# Designing a nanobody against a Myroides DJ-1/PfpI protein

Our target was a DJ-1/PfpI domain-containing protein from Myroides.

Target sequence: MTTTNRPLNVAFIIFDQVEVLDLNGPLDVFVKANVLKPNSYNHYLVSATKEIVKTEANTTLIVPQYSFEDCPTPDIILLPGANPDIVMNYLQDEYFQNTYTSWIVNQHQQGALLFTVCTGSLLMSNTDVFDGLEITTHFMALEALKQATPKAKIVTGVRYVDQDTVLTTAGITAGIDGALYLVSKQLGEEMGQTITQLFEYKS

Starting nanobody, numbered sequentially along the chain: QVQLVESGGGLVQPGRSLRLSCAASGYIISFSSSAWYRQAPGKQRELVASINYFGALEYADSVKGRFTISRDNGKNTVYLQMNSLKPEDTAVYYCNVGLDRYWGQGTQVTVSS

This is the structural model for those sequences.
Amino acid sequence: MTTTNRPLNVAFIIFDQVEVLDLNGPLDVFVKANVLKPNSYNHYLVSATKEIVKTEANTTLIVPQYSFEDCPTPDIILLPGANPDIVMNYLQDEYFQNTYTSWIVNQHQQGALLFTVCTGSLLMSNTDVFDGLEITTHFMALEALKQATPKAKIVTGVRYVDQDTVLTTAGITAGIDGALYLVSKQLGEEMGQTITQLFEYKS
Amino acid sequence: QVQLVESGGGLVQPGRSLRLSCAASGYIISFSSSAWYRQAPGKQRELVASINYFGALEYADSVKGRFTISRDNGKNTVYLQMNSLKPEDTAVYYCNVGLDRYWGQGTQVTVSS
């Protein structure tokens, strides 16, 4: 894995009714990586606009740091999930597809790693980004993902699946496992182990 | 292309039972919330029963103990079992999935002696 003089850009996608821990669990892993090794990551929250985002059950209000129009070019895109009804509604929502989905596909095609958490993989099921890959999702969404992505192979019983250009995780806290895995891959195994201990995390 | 087709309504005497069915296509009910609503003439549509994506159940006070919502995920179908029917249950019953997003055409239930 390369060490560079510039941090890797990590775009955290936020949208109305995003699952709280899908977003913040992995985010805190990258935050702690920077505490231990300054300038490793440039993490930022981005949405289609800069309007305030309300997380699931309107529990938190987040002002996006950027919109898709003015954010740094991402090296990594983290796409969190939402509850099943929200995900299915976004899959039928033309605005979401023409803004969020379109932007994510475009950046992924230009080389950004697509890192989906929980039902975040299902949000991308109208695209071909998973064609020929092994992927996973929250256990409640496994059958839906199988039906929606027939050209992908659905893996069960695991916390995450790494397919080089795509990283998908199981539900909620499994996003932390995926983030620790990715940080270990990029910054070294000892970094991932130290963050795990700092979190007091038992996966 | 989500379609919800209700069936099982009709005319029935007080104290009898009916079972409503809502067959879904283009939408996976096991991964979503489902509900039955009803609307009597001149009244607003009201929630009768719901089952959320975790399987948690809710019922209107007026139907508790008499009505049961269920689903058959293999048939992609939501049911409303209506026992001990009363004239006050007379309404058009609507199936709903996706938190108010998708609605069936409605099926008439008439409880009359």

Everything said here about structures and binding comes from computed predictions, with nothing measured.

## 1. Positions 53 and 102

We began with tyrosine 53 to leucine in the nanobody's CDR2 loop and tyrosine 102 to threonine in CDR3. The starting design had no reliable placement on the target, so neither tyrosine had known partners. Predicted affinity fell, and we kept the original. The variant was also unplaced, leaving no contacts to explain why.

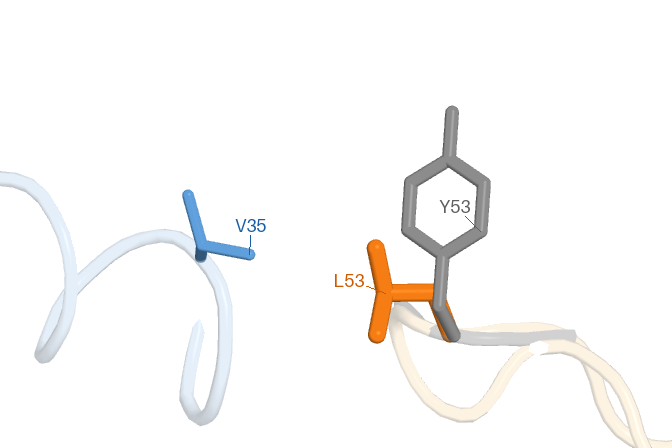
Tyrosine 53 to leucine near target Val35, with the old binder laid onto the new pose; old side chains are gray, new ones orange and target residues blue. Throughout, dashed lines are the polar contacts of just the one model drawn; the description keeps to bonds found in a majority of the models.

## 2. Positions 31 and 53

Next came phenylalanine 31 to tryptophan, in CDR1, with tyrosine 53 to histidine, again without known contacts. The pair was expected to reduce affinity and was dropped. With still no trustworthy pose, the cause stayed unclear.

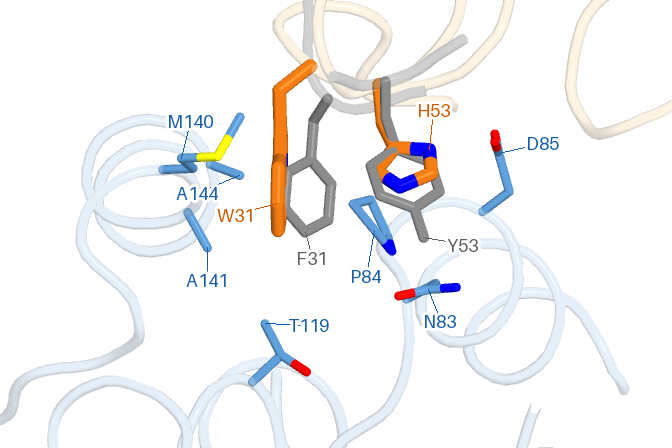
Phenylalanine 31 to tryptophan and tyrosine 53 to histidine, with target Asn83, Pro84 and Met140.

## 3. Positions 32 and 101

This trial combined serine 32 to glycine in CDR1 with arginine 101 to valine in CDR3, neither yet placed against the target. Predicted affinity rose, making this the best design so far. A credible pose emerged, with Gly32 brushing the target's Pro84 and Asp85, and Val101 resting on its Asn89. Smaller side chains may have allowed a closer approach, though neither mutation was tested alone.

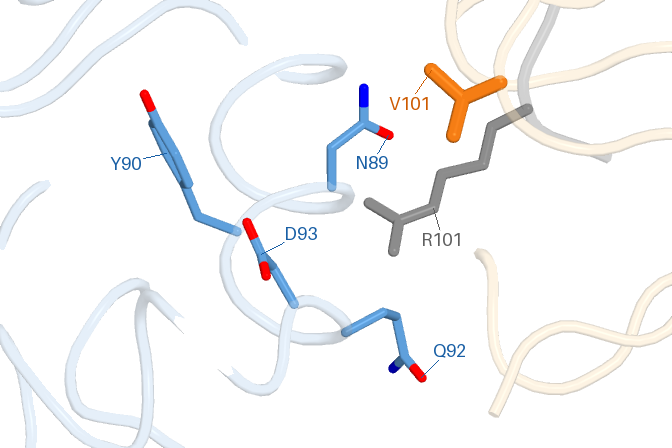
Arginine 101 to valine, with target Asn89, Tyr90, Gln92 and Asp93.

## 4. Positions 31 and 33

With both mutations in hand, we tried phenylalanine 31 to methionine and serine 33 to arginine. Phe31 nestled among the target's Pro84, Met88, Leu122, Met140, Ala141 and Ala144, while Ser33 hydrogen-bonded to its Asp85 through backbone and side chain.

Predicted affinity dropped sharply, and the pose became uncertain. Methionine may have filled that hydrophobic pocket less well than a ring, or arginine may have been too long for serine's place.

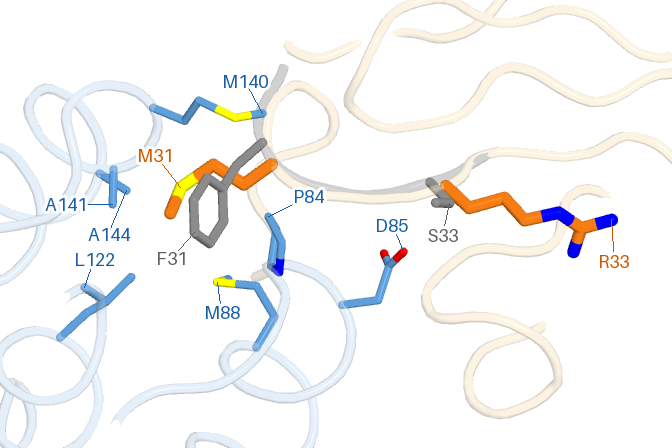
Phenylalanine 31 to methionine and serine 33 to arginine, laid onto the earlier pose, with target Asp85, Met88 and Leu122.

## 5. Positions 26 and 99

Here we changed glycine 26 to phenylalanine in CDR1 and leucine 99 to phenylalanine in CDR3. Gly26 grazed the target's Met88 and Gln92, and Leu99 leaned on its Asp85. Predicted affinity was lower, and no dependable pose remained. Either ring might have crowded the interface.

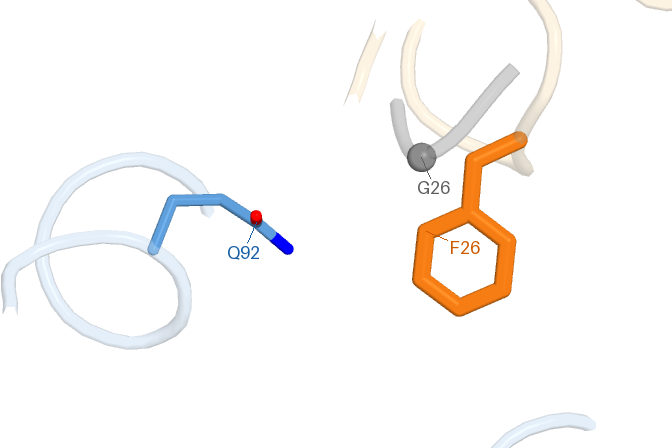
Glycine 26 to phenylalanine, laid onto the earlier pose, with target Gln92.

## 6. Positions 33 and 102

What about serine 33 to alanine with tyrosine 102 to asparagine? Ser33 held the target's Asp85, whereas Tyr102 only skimmed its Asn89 and Gln92. The pair was expected to reduce affinity greatly, and the placement became unreliable. Alanine lacks serine's hydrogen-bonding hydroxyl, a plausible cause, although losing the tyrosine could also have mattered.

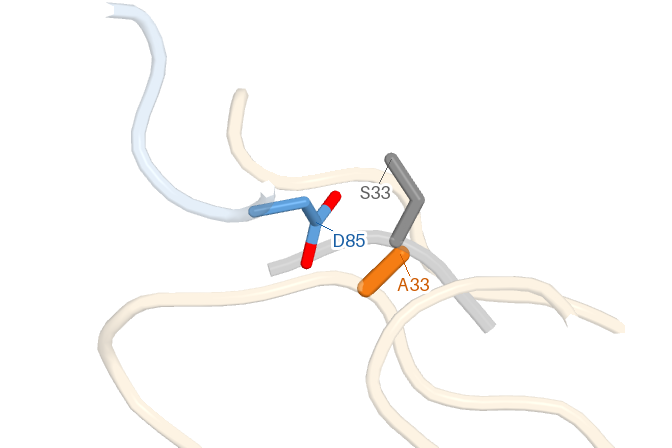
Serine 33 to alanine, with target Asp85.

## 7. Positions 98 and 102

Within CDR3, we took glycine 98 to isoleucine and tyrosine 102 to phenylalanine. Gly98's backbone hydrogen-bonded to the target's Asn89, which Tyr102 also brushed. Predicted affinity fell steeply, leaving no convincing pose. A branched side chain might have distorted the backbone at 98, but the trial could not separate that from losing tyrosine's hydroxyl.

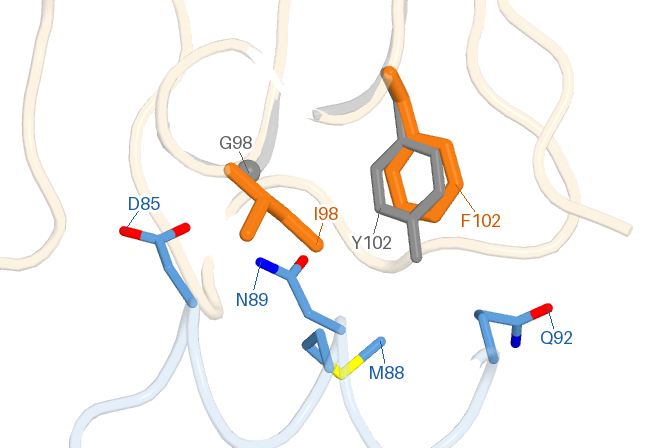
Glycine 98 to isoleucine and tyrosine 102 to phenylalanine, laid onto the earlier pose, with target Met88, Asn89 and Gln92.

## 8. Position 28

We then changed isoleucine 28 to leucine, where CDR1 lay against the target's Met88 and Ala144. Predicted affinity was about the same, so isoleucine stayed. Leu28 kept only the Ala144 contact, but these similarly sized hydrophobic residues apparently served about equally well.

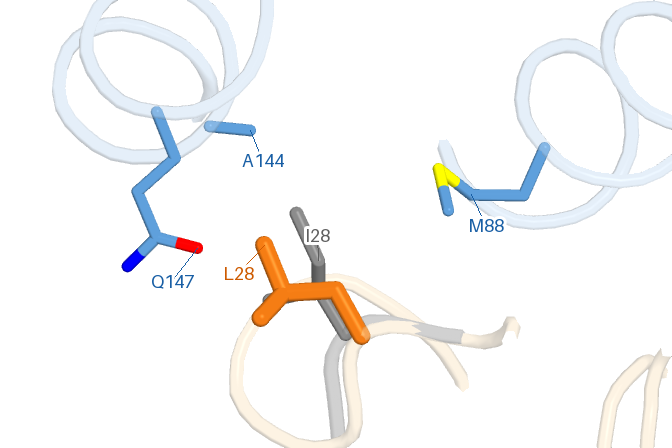
Isoleucine 28 to leucine, with target Met88, Ala144 and Gln147.

## 9. Positions 31, 99 and 101

This trial joined phenylalanine 31 to methionine, leucine 99 to lysine and valine 101 to arginine. The old residues touched the target's hydrophobic pocket, Asp85 and Asn89, respectively. Predicted affinity was much lower, with no secure placement. Removing the pocket's ring and restoring the long arginine were both plausible causes, and neither was isolated.

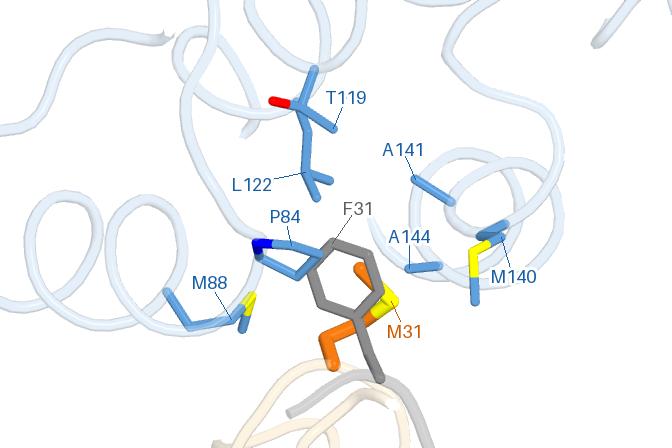
Phenylalanine 31 to methionine, with target Pro84, Met88, Leu122 and Met140.

## 10. Position 54

Over in CDR2, we changed phenylalanine 54 to leucine at a contact with the target's Met140. The mutation was expected to enhance affinity and joined the best design so far. Leu54 touched the same methionine. Perhaps the smaller hydrophobic side chain fitted more comfortably, but the contacts did not explain the gain.

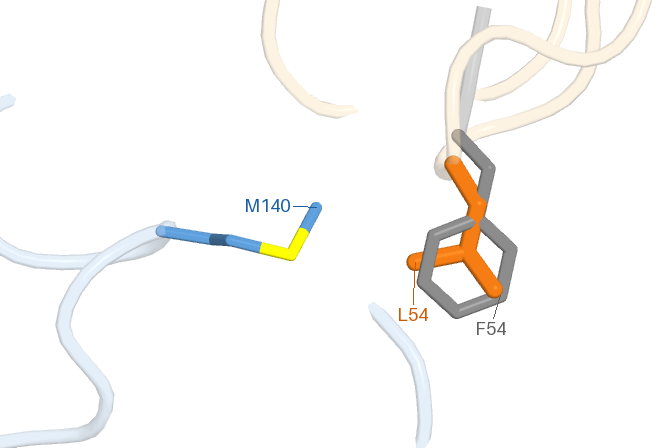
Phenylalanine 54 to leucine, with target Met140.

## 11. Position 99

Now we tested leucine 99 to lysine alone, where leucine rested on the target's Asp85. Predicted affinity hardly moved, and we retained leucine. You might expect a salt bridge, but Lys99 made only glancing contact with the aspartate.

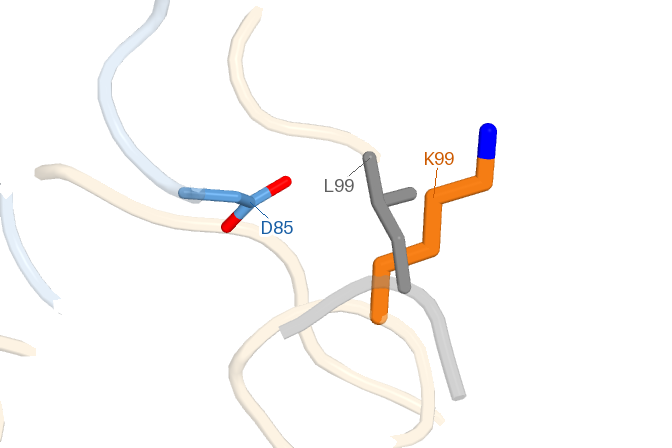
Leucine 99 to lysine, with target Asp85.

## 12. Positions 31 and 33

We returned to CDR1 with phenylalanine 31 to alanine and serine 33 to histidine. Phe31 still filled the target's pocket, and Ser33 still bonded to its Asp85. Predicted affinity plunged, and the model could no longer place the nanobody reliably. Alanine probably left the pocket mostly empty, while histidine may have been too bulky beside the aspartate.

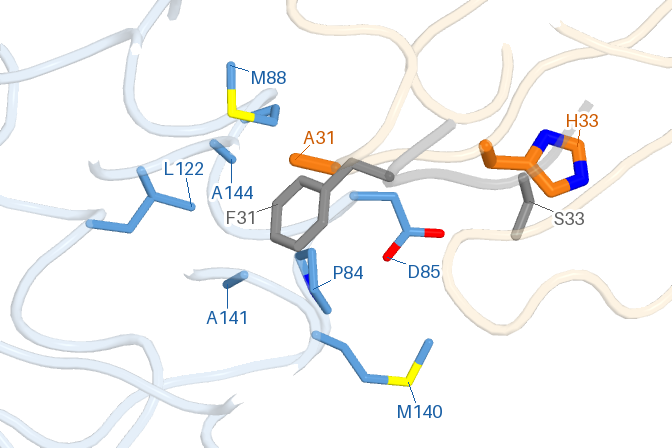
Phenylalanine 31 to alanine and serine 33 to histidine, with target Asp85, Met88 and Leu122.

## 13. Positions 29 and 99

Next we paired isoleucine 29 to threonine, in CDR1, with leucine 99 to lysine. Ile29 had no consistent partner, and Leu99 lay against the target's Asp85. Predicted affinity was higher, and both mutations entered the best design so far.

Thr29 made no lasting contact and Lys99 settled against Asp85, but the pose shifted. The nanobody's Tyr27 gave up a hydrogen bond to target Asp85 and met target Gln147. Its Phe31 reached target Val87, its Val97 reached target Met88, and its Gln1 and Val2 left target Gln92. Since lysine alone had been neutral, threonine probably contributed indirectly, perhaps by reshaping CDR1, alone or in concert with lysine.

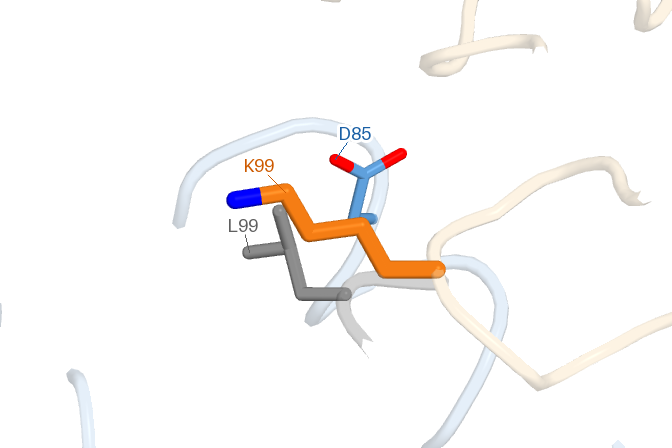
Leucine 99 to lysine, with target Asp85.

## 14. Positions 27, 31 and 102

From there we tried tyrosine 27 to aspartate, phenylalanine 31 to tyrosine and tyrosine 102 to tryptophan. The old residues touched the target's Gln147, hydrophobic pocket and Met88, respectively. Together the mutations were expected to reduce affinity substantially.

Asp27 kept target Gln147, Tyr31 traded target Val87 for Met140, and Trp102 added target Gln92. Elsewhere, the nanobody's Val97 lost target Met88 and its Val101 lost target Gln92. Burying a hydroxyl in a greasy pocket may have been costly, but any of the mutations could have contributed.

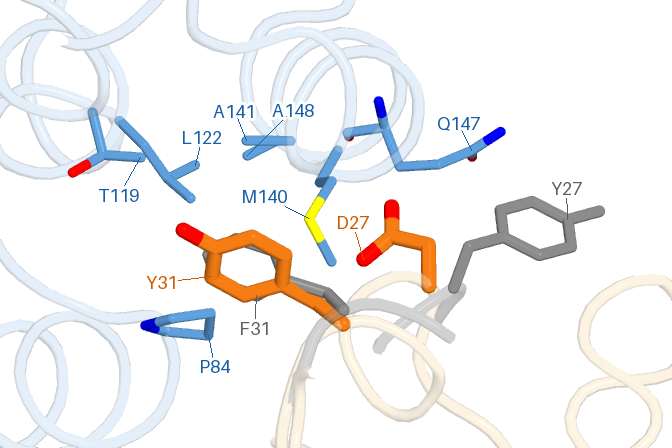
Phenylalanine 31 to tyrosine and tyrosine 27 to aspartate, with target Leu122, Met140 and Gln147.

## 15. Position 53

Then came tyrosine 53 to glutamine, replacing a ring that lay against the target's Asn83 and Pro84. Predicted affinity was far lower. Gln53 hydrogen-bonded to that asparagine and still touched the proline, while the nanobody's Tyr102 lost target Met88. The new bond apparently could not make up for the ring's broad, flat surface.

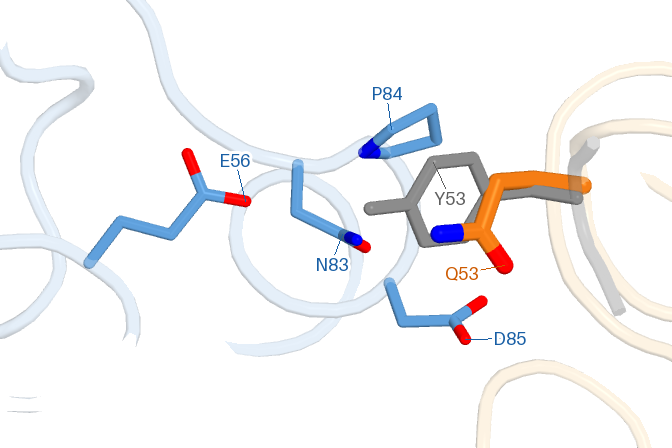
Tyrosine 53 to glutamine, with target Glu56, Asn83 and Pro84.

## 16. Positions 32 and 53

We also tried glycine 32 to asparagine with tyrosine 53 to leucine. Gly32 lightly touched the target's Pro84, Asp85 and Met88, and Tyr53 covered its Asn83 and Pro84. Predicted affinity fell heavily, and the pose became doubtful. Losing tyrosine again seemed costly, though asparagine may also have lacked room.

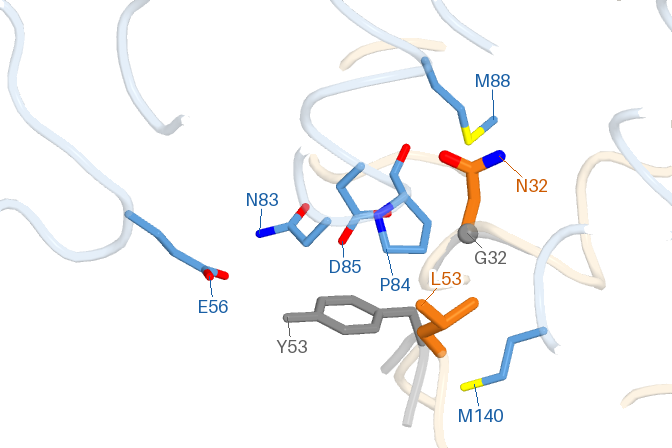
Glycine 32 to asparagine and tyrosine 53 to leucine, laid onto the earlier pose, with target Asn83, Pro84 and Asp85.

## 17. Position 30

In CDR1, we changed serine 30 to asparagine, at a position without a regular target partner. Predicted affinity was essentially unchanged, so serine stayed. Asn30 found no partner either, which probably explained the indifference.

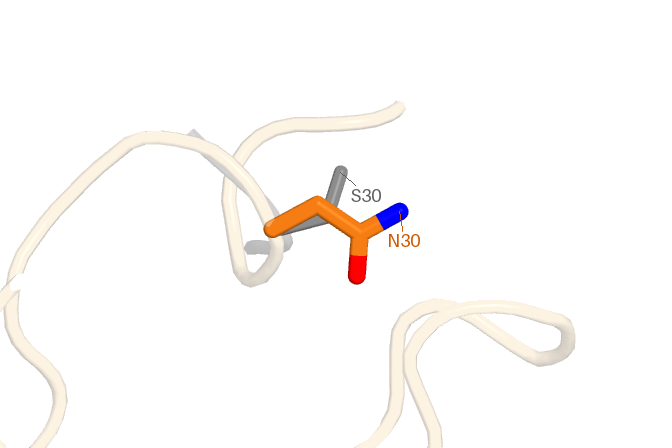
Serine 30 to asparagine, with no target residue close enough to draw.

## 18. Positions 28, 30 and 34

This trial brought together isoleucine 28 to leucine, serine 30 to asparagine and serine 34 to arginine, all in CDR1. Ile28 touched the target's Met88, while neither serine had a stable contact. Predicted affinity rose, and we kept all three.

Leu28 now reached the target's Leu122 and Ala144 as well as Met88, and the nanobody's Tyr27 gained a hydrogen bond to target Asn126. Asn30 and Arg34 had no persistent partners. The loop may have seated better, but no mutation could take sole credit: leucine and asparagine had each been neutral earlier, and arginine was never tested alone.

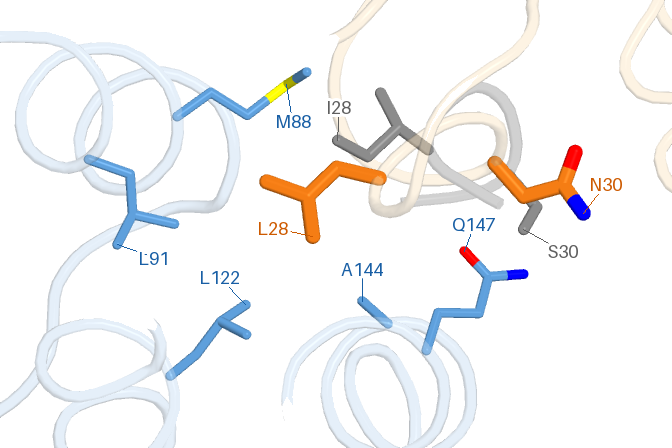
Isoleucine 28 to leucine and serine 30 to asparagine, with target Met88, Leu122 and Ala144.

## What this target wants

That trial gave the best design overall, with a confidently modelled interface and much higher predicted affinity than the start. It carried the mutations from trials 3, 10, 13 and 18.

Final nanobody: QVQLVESGGGLVQPGRSLRLSCAASGYLTNFGSRAWYRQAPGKQRELVASINYLGALEYADSVKGRFTISRDNGKNTVYLQMNSLKPEDTAVYYCNVGKDVYWGQGTQVTVSS

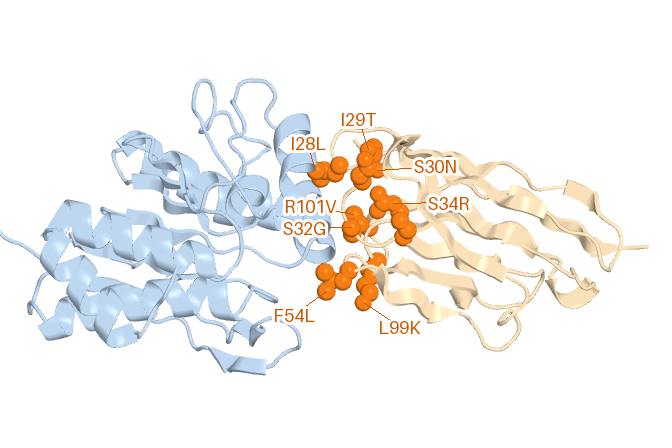
The final complex, with the target pale blue, the nanobody pale orange and side chains that differ from the start as orange spheres.

The predictions favored hydrophobic packing against the target's helices. The nanobody's Phe31 filled the pocket formed by target Pro84, Val87, Met88, Leu122, Ala141 and Ala144, with Leu28 alongside. Its Val97, Val101 and Tyr102 converged on target Met88, and leucine was preferred to phenylalanine at 54, against target Met140.

Around that core, they favored a small hydrogen-bonding serine at nanobody position 33, facing target Asp85, where Lys99 also rested. They favored tyrosine at 53, covering target Asn83 and Pro84 and finally bonding to Glu56. The nanobody's Tyr27 bonded to target Asn126 and lay against Gln147 and Ala148.

The predictions argued against replacing the nanobody's Tyr53, and against variants that altered Phe31, Ser33 or Tyr102 or added bulk at glycines 26, 32 and 98. Only the Tyr53 warning rested on an isolated mutation, so treat the others as likely preferences.